Target: secretion system C-terminal sorting domain-containing protein from Flavobacterium sp. (possibly one domain of it)

Target sequence: MDGISYYPNPVKEELHLTWNLVANKLVKSIYLHDLNGRVLKTYSNLEHTSSYKISFFDYPQGTYLVVVQYNTNEQKTIKIVKK

Starting binder, a 75-residue minibinder: QQQQQQQPSPAAMSEEEEDEILDRLIAAFEARIQAAQQQQQGQGNQSAEEAEYQRQFREFMKEYRALVAERRAKS

Predicted starting complex, target first:
């Protein structure tokens, strides 16, 4: 019912994100950050997608931020705990 | 026979406090991005918009690290 679904959180291996394609509000980019300020991954050109998988297997335990940027310049920031 | 167990785990309480701080700073970060876009009232330059995102994310990280350092100094 909401714009973006994500699971599992906490994540051990893979984080799954899903969303609906809505013509006037598309996911444009996704940024993955740790809490030290590093950009770990950047994903672009997502306007024709409705899902993405992010591997957390090689990342240490801790809290990460997944920032979803829409083509409307809005954004949603998701806290993800890696176990 | 009435026992009230008041046993906050210091680690659990700290995690809840850190999570609350992070939530507040995230809300401020999102609000600053929205305000920056309103002031520009434009969307013709994606490079400038990405530069502003990176600047605001850096400021968010500075604020978060400062608050965490303050809490560690108190323990």
């Amino acid at each position: 019912m909401d714009g973006i679904s994500y699971y599992p959180n906490p994540v051990k291996e893979e984080l799954h994100l899903t969303w609906n394609l809505v013509a006037n509000k598309l996911v444009k980019s996704i940024y993955l950050h740790d809490l030290n300020g590093r950009v770990l991954k950047t994903y672009s050109n997502l306007e024709h997608t409705s899902s993405y998988k992010i591997s957390f297997f090689d990342y240490p335990q801790g809290t990460y931020l997944v920032v979803v940027q829409y083509n409307t310049n809005e954004q949603k920031t998701i806290k993800i705990v890696k176990k | 026979q009435q026992q009230q167990q008041q046993q906050p785990s210091p680690a659990a309480m700290s995690e809840e406090e850190e999570d609350e701080i992070l939530d507040r700073l995230i809300a401020a970060f999102e609000a600053r991005i929205q305000a920056a876009q309103q002031q520009q009232q434009g969307q013709g330059n994606q490079s400038a918009e990405e530069a502003e995102y990176q600047r605001q994310f850096r400021e968010f990280m500075k604020e978060y690290r400062a608050l965490v350092a303050e809490r560690r100094a108190k323990s």

Structures and outcomes alike are computed here; nobody has tested any of these effects in the lab, so read them as model predictions.

### Variant 1: Glu30Leu

The incumbent at this point is the starting design. The edit is on the binder's first helix, where Glu30 hydrogen-bonds to the target's Thr77, both to its side chain and to its backbone. Scored the Glu30Leu variant; predicted verdict: detrimental, by a plain margin. The incumbent stays. Leu30 only grazes the target's Gln75 and Thr77, and the binder's Phe29 and Phe57 each lose a contact too. The likely reason is that leucine's side chain cannot hydrogen-bond, so nothing replaces what Glu30 was doing.

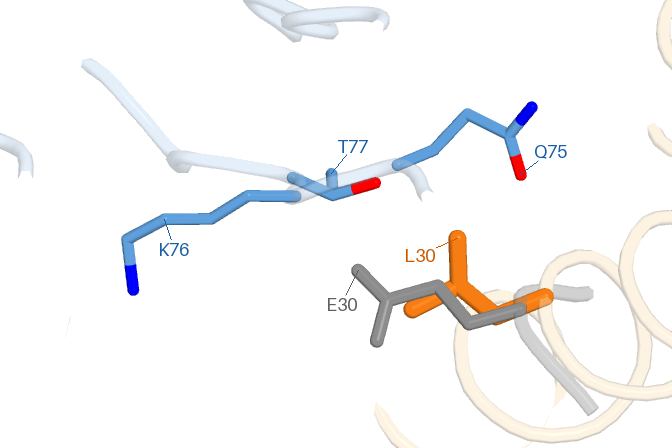
Glu30Leu in close-up, old side chain gray and new one orange, with the target's Gln75, Lys76 and Thr77 in blue. These views use one predicted model apiece and draw its polar contacts as dashes; the text goes by what most predictions agree on, which may be fewer bonds.

### Variant 2: Gln41Gly

Gln41 sits in the loop between the binder's helices and has no steady contact with the target. Gln41Gly and predicted binding to the target: direction, none. The incumbent stays. Gly41 doesn't touch the target steadily either, so there is no contact to win or lose, which probably explains the flat result.

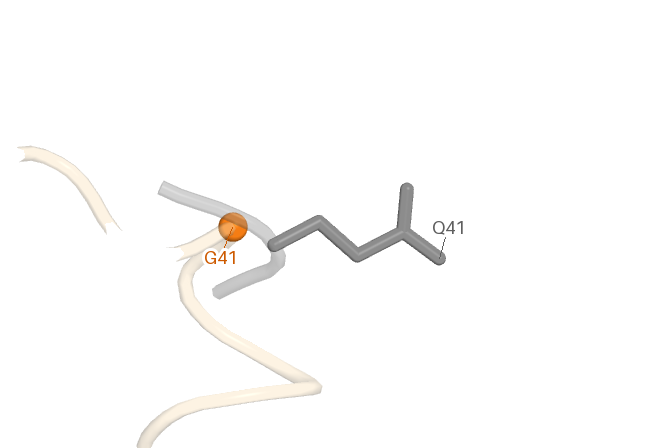
Gln41Gly in close-up, the old binder laid onto the new pose, with no target residue close enough to be drawn.

### Variant 3: Ile26Phe

Ile26, on the first helix, packs against the target's Thr77 and Lys79. Against the running best, Ile26Phe is predicted to leave the binder a far poorer binder. The incumbent stays. The model finds no settled position for Phe26 against the target. Phenylalanine is bulkier than isoleucine, so my inference is that it doesn't fit the space available.

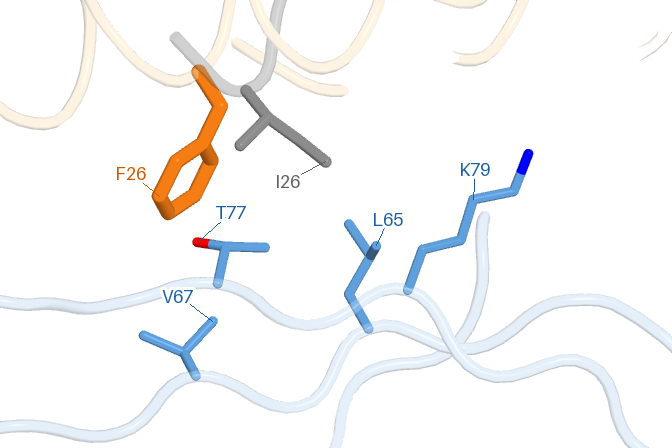
Ile26Phe in close-up, with the target's Leu65, Val67, Thr77 and Lys79.

### Variant 4: Gln43His

This is another loop edit, and Gln43 makes no lasting contact with the target. Scored the Gln43His variant; predicted verdict: inconsequential. The incumbent stays. His43 makes no lasting contact either, so the change in side chain probably has little to act on.

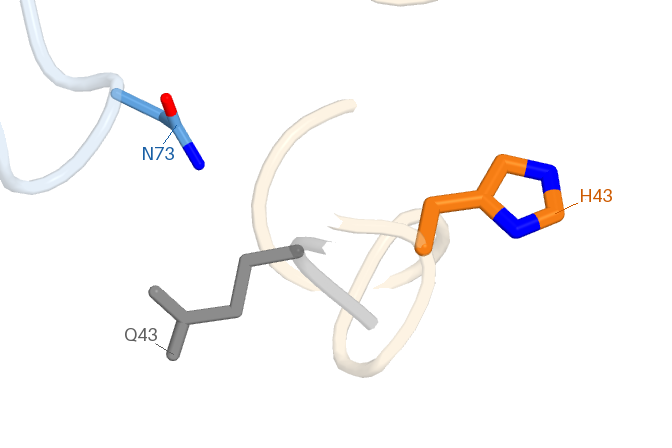
Gln43His in close-up, with the target's Asn73.

### Variant 5: Tyr53Ser/Tyr64Lys

Both edits are on the binder's second helix. Tyr53 packs against the target's Tyr31, His33 and Val67 and hydrogen-bonds to His33; Tyr64 packs on the target's Leu35. Tyr53Ser/Tyr64Lys and predicted binding to the target: direction, sharply downward. The incumbent stays. Neither new side chain is placed with any confidence. Two aromatic contacts go at once, which is a likely cause, but this variant can't say how much each edit contributes.

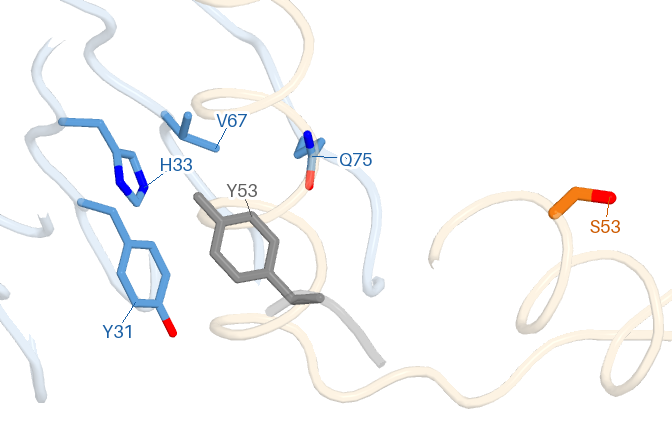
Tyr53Ser from the double variant, laid onto the earlier design's pose, with the target's Tyr31, His33, Val67 and Gln75.

### Variant 6: Glu30Tyr

Back to Glu30 and its hydrogen bonds to the target's Thr77. Against the running best, Glu30Tyr is predicted to leave the binder a much poorer binder. The incumbent stays. Tyr30 has no reliable placement at the interface. Tyrosine is polar enough to hydrogen-bond, but it is much larger than glutamate and uncharged, so it probably can't take over the same role.

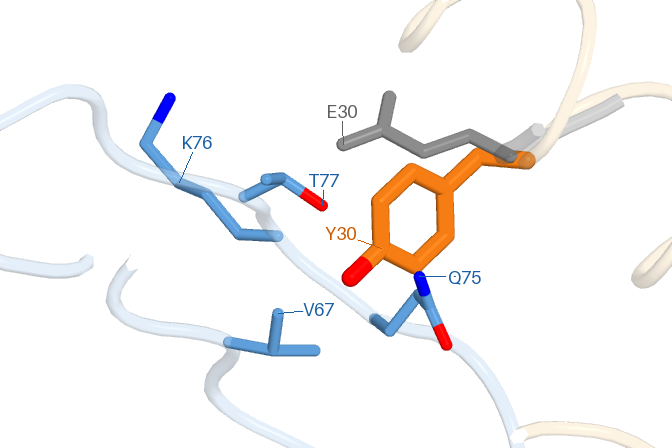
Glu30Tyr in close-up, laid onto the earlier design's pose, with the target's Val67, Gln75, Lys76 and Thr77.

### Variant 7: Leu22Ile

Leu22, on the first helix, packs on the target's Lys79. Scored the Leu22Ile variant; predicted verdict: inconsequential. The incumbent stays. Ile22 keeps the same packing on Lys79, as you might expect from two nonpolar side chains of the same size.

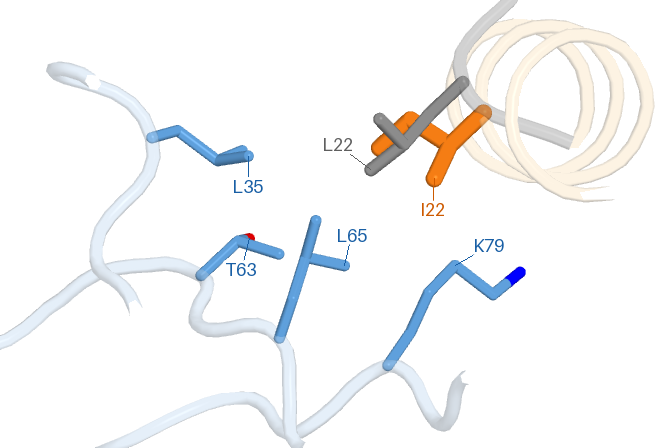
Leu22Ile in close-up, with the target's Leu35, Thr63, Leu65 and Lys79.

### Variant 8: Leu22Gln

Same position, same starting contact: Leu22 against the target's Lys79. Leu22Gln and predicted binding to the target: direction, downward, by a plain margin. The incumbent stays. The model is unsure where Gln22 goes. Glutamine is about as long as leucine but polar, so the loss probably comes from giving up a nonpolar surface.

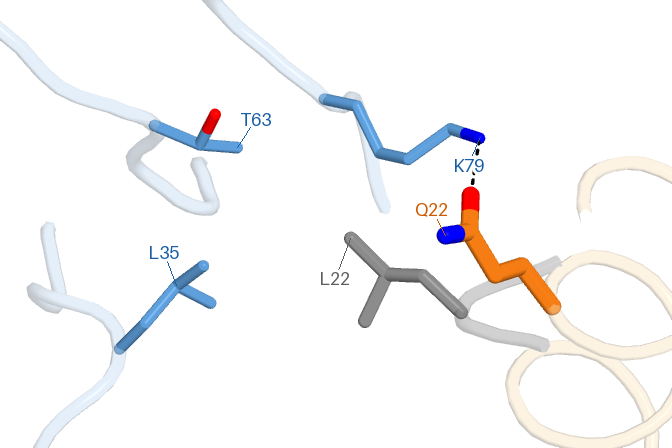
Leu22Gln in close-up, with the target's Leu35, Thr63 and Lys79.

### Variant 9: Glu49Arg

Glu49, on the second helix, makes only marginal contact with the target's Lys28 and Asn73. Against the running best, Glu49Arg is predicted to leave the binder essentially unchanged. The incumbent stays. Arg49 now packs properly on Asn73, but it also puts a positive charge in the neighborhood of the target's Lys28. A gain and a cost that roughly cancel would fit the result, though the contacts don't prove it.

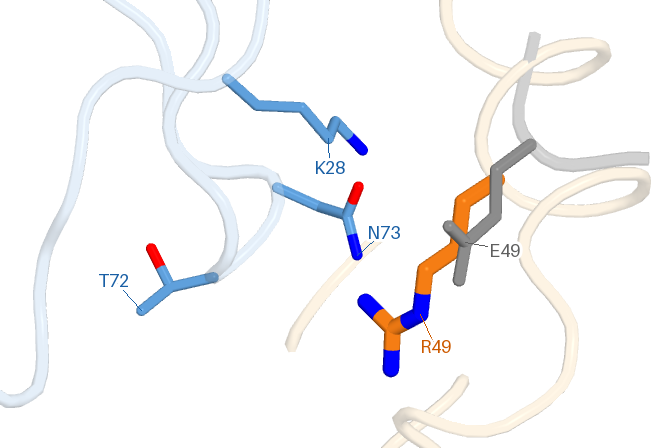
Glu49Arg in close-up, with the target's Lys28, Thr72 and Asn73.

### Variant 10: Gln37Arg

Gln37, on the first helix, packs on the target's Asn73 and does nothing else there. Scored the Gln37Arg variant; predicted verdict: beneficial, by a large margin. It becomes the new incumbent. Arg37 keeps the Asn73 packing, and its side chain adds hydrogen bonds to the target's backbone at Tyr70 and Thr72. The binder's Gln34 also comes to pack on Asn73. Arg37 sits close to the target's Lys28, a like charge that should count against it; the added hydrogen bonds probably outweigh that.

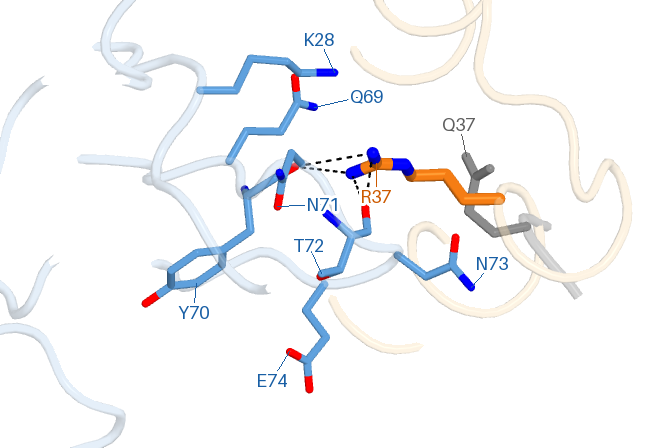
Gln37Arg in close-up, with the target's Lys28, Gln69, Tyr70, Asn71, Thr72, Asn73 and Glu74.

### Variant 11: Ala28Lys/Ile33Met

Both edits are on the first helix of the Arg37 design. Ala28 has no steady target contact, while Ile33 packs on the target's Gln75. Ala28Lys/Ile33Met and predicted binding to the target: direction, upward, by a plain margin. The pair is carried forward. Lys28 still touches nothing on the target steadily, and Met33 packs on Gln75 just as Ile33 did. Around them, Arg37 swaps its backbone hydrogen bonds for contact with Gln75 and moves away from the target's Lys28, and Gln41 hydrogen-bonds to Asn73. The contacts don't clearly explain the gain, and the two edits can't be credited separately.

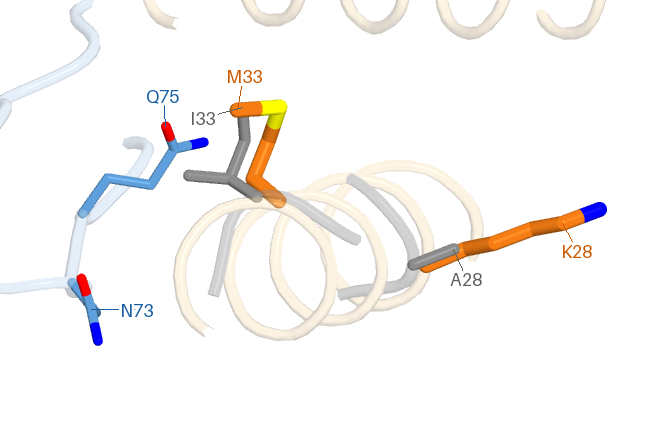
Ile33Met and Ala28Lys in close-up, with the target's Asn73 and Gln75.

### Variant 12: Tyr53Phe

In the incumbent, Tyr53 still packs on the target's Tyr31, His33 and Val67 and hydrogen-bonds to His33. This edit removes only its hydroxyl. Against the running best, Tyr53Phe is predicted to leave the binder a far poorer binder. The incumbent stays. Phe53 keeps Val67 and picks up Gln75, but loses Tyr31 and His33. Glu49 and Phe57 gain contacts, while Ile26, Phe29 and Arg37 each lose one. Phenylalanine can't make the hydrogen bond to His33, so the hydroxyl probably matters here.

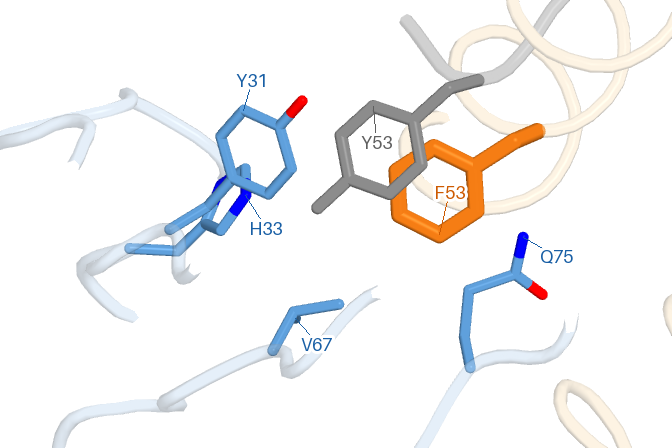
Tyr53Phe in close-up, with the target's Tyr31, His33, Val67 and Gln75.

### Variant 13: Glu30Lys

Glu30 now packs on the target's Gln75 as well as hydrogen-bonding to Thr77. Scored the Glu30Lys variant; predicted verdict: detrimental, by a plain margin. The incumbent stays. Lys30 just brushes Gln75, and both hydrogen bonds to Thr77 are gone. Arg37 also shifts back toward the target's Lys28. Lysine reverses the charge at this position, which is a plausible reason, with lysines at 76 and 79 on this part of the target.

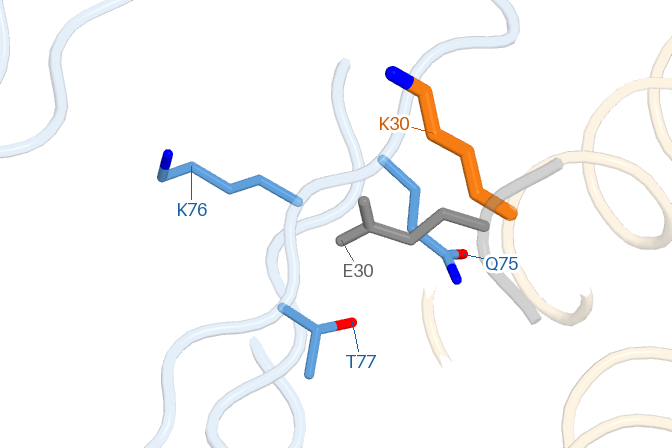
Glu30Lys in close-up, with the target's Gln75, Lys76 and Thr77.

### Variant 14: Glu30Tyr

The same edit as before, now tried on the improved design, where Glu30 touches the target's Gln75 and Thr77. Glu30Tyr and predicted binding to the target: direction, sharply downward. The incumbent stays. Again Tyr30 gets no dependable position. The changed background doesn't rescue it, and size and lost charge remain the likely problem.

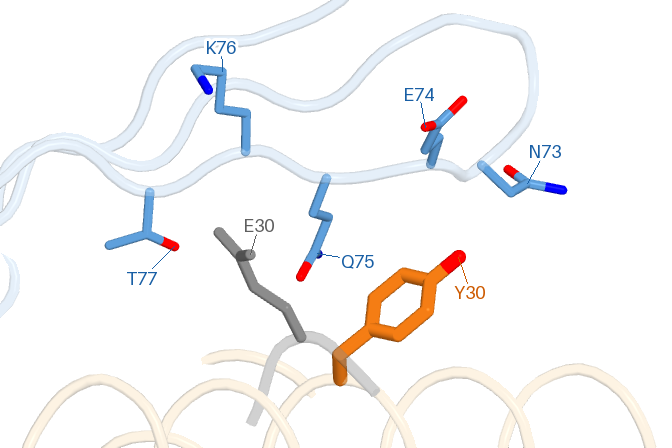
Glu30Tyr in close-up, with the target's Asn73, Glu74, Gln75, Lys76 and Thr77.

### Variant 15: Ile26Ser

Ile26 packs on the target's Thr77 and Lys79, as at the start. Against the running best, Ile26Ser is predicted to leave the binder a far poorer binder. The incumbent stays. Ser26 still reaches Thr77 but not Lys79, and the neighboring Asp23 loses its salt bridge with Lys79. Serine is small and polar, so it probably leaves too little nonpolar surface.

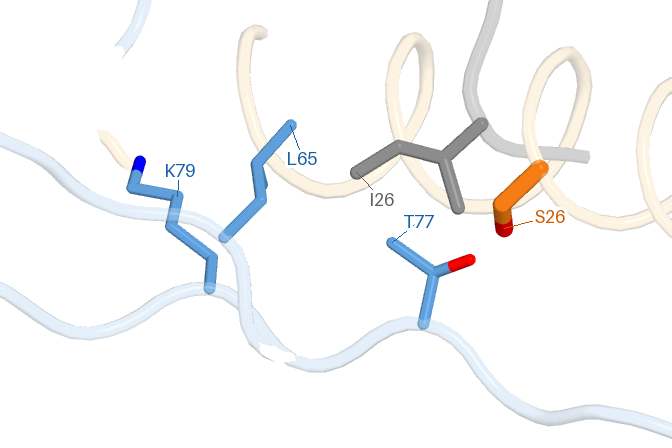
Ile26Ser in close-up, with the target's Leu65, Thr77 and Lys79.

### Variant 16: Ile26His

Once more at Ile26, with the same contacts to the target's Thr77 and Lys79. Scored the Ile26His variant; predicted verdict: detrimental, by a large margin. The incumbent stays. His26 has no well-defined place at the interface. Histidine is polar where isoleucine is not, which is the likeliest problem.

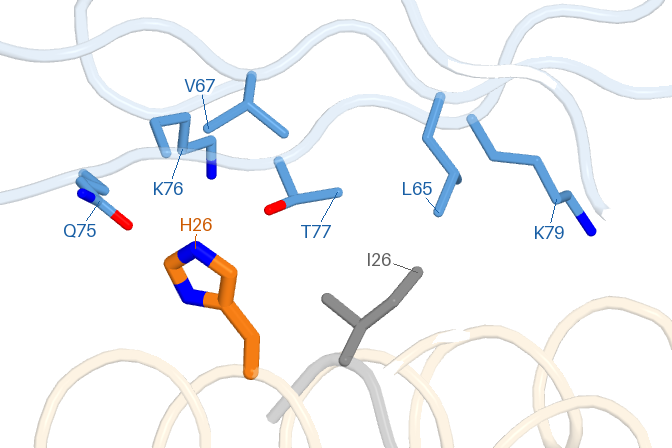
Ile26His in close-up, with the target's Leu65, Val67, Gln75, Lys76, Thr77 and Lys79.

### Variant 17: Gln34Arg

Gln34, on the first helix, has only a faint contact with the target's Asn73. Gln34Arg and predicted binding to the target: direction, upward, by a plain margin. It becomes the incumbent. Arg34 packs on Asn73 and forms a salt bridge with the target's Glu74. Arg37 gives up Gln75 and returns to the Tyr70 backbone, near Lys28. The new pairing of opposite charges is the likeliest source of the gain.

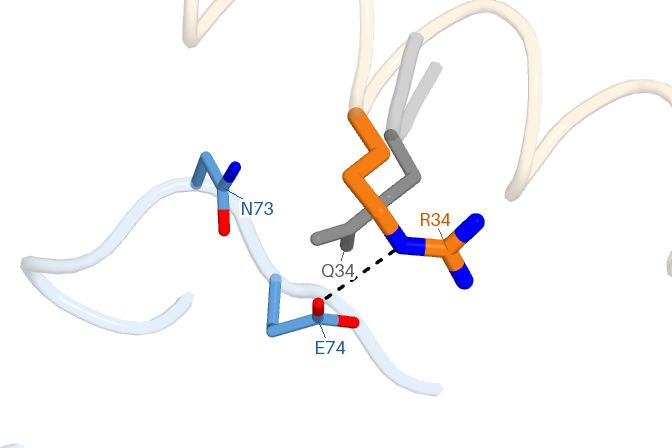
Gln34Arg in close-up, with the target's Asn73 and Glu74.

### The overall best

The best design carries Ala28Lys, Ile33Met, Gln34Arg and Gln37Arg, and is predicted to bind far better than the starting one.

Final binder: QQQQQQQPSPAAMSEEEEDEILDRLIAKFEARMRAARQQQQGQGNQSAEEAEYQRQFREFMKEYRALVAERRAKS

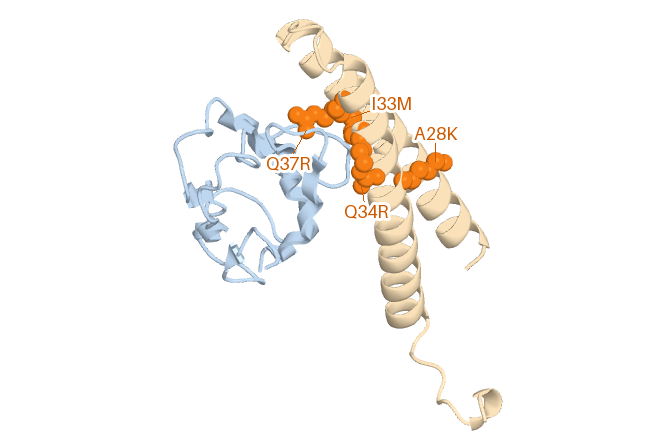
The whole final complex, target pale blue and binder pale orange, with the side chains that differ from the start as orange spheres.

### What this target wants from a binder

On the first helix, the predictions favor a nonpolar side chain at 22, where Leu and Ile do equally well against the target's Lys79 and Gln does worse. Position 26 looks stricter: Ile is favored, and Phe, Ser and His all fall far behind, so avoid both extra bulk and polarity. Position 30 favors Glu, which hydrogen-bonds to Thr77; Leu, Lys and Tyr all lose that.

Positions 34 and 37 favor Arg, the first pairing with the target's Glu74, the second reaching backbone around Tyr70 to Glu74. That second Arg tolerates having the target's Lys28 nearby. Met33 and the binder's Lys28 help as a pair, but which one matters is open.

On the second helix, keep Tyr at 53: losing the hydroxyl alone is predicted to be very costly. Tyr64 packs on Leu35, but it was only changed together with Tyr53, so its own weight is unknown. Position 49 accepted Arg in the starting design, though in the final one Glu49 forms a salt bridge with the target's Lys28, a reason to keep it. The loop edits at 41 and 43 changed nothing noticeable, so the predictions favor spending effort on the helices.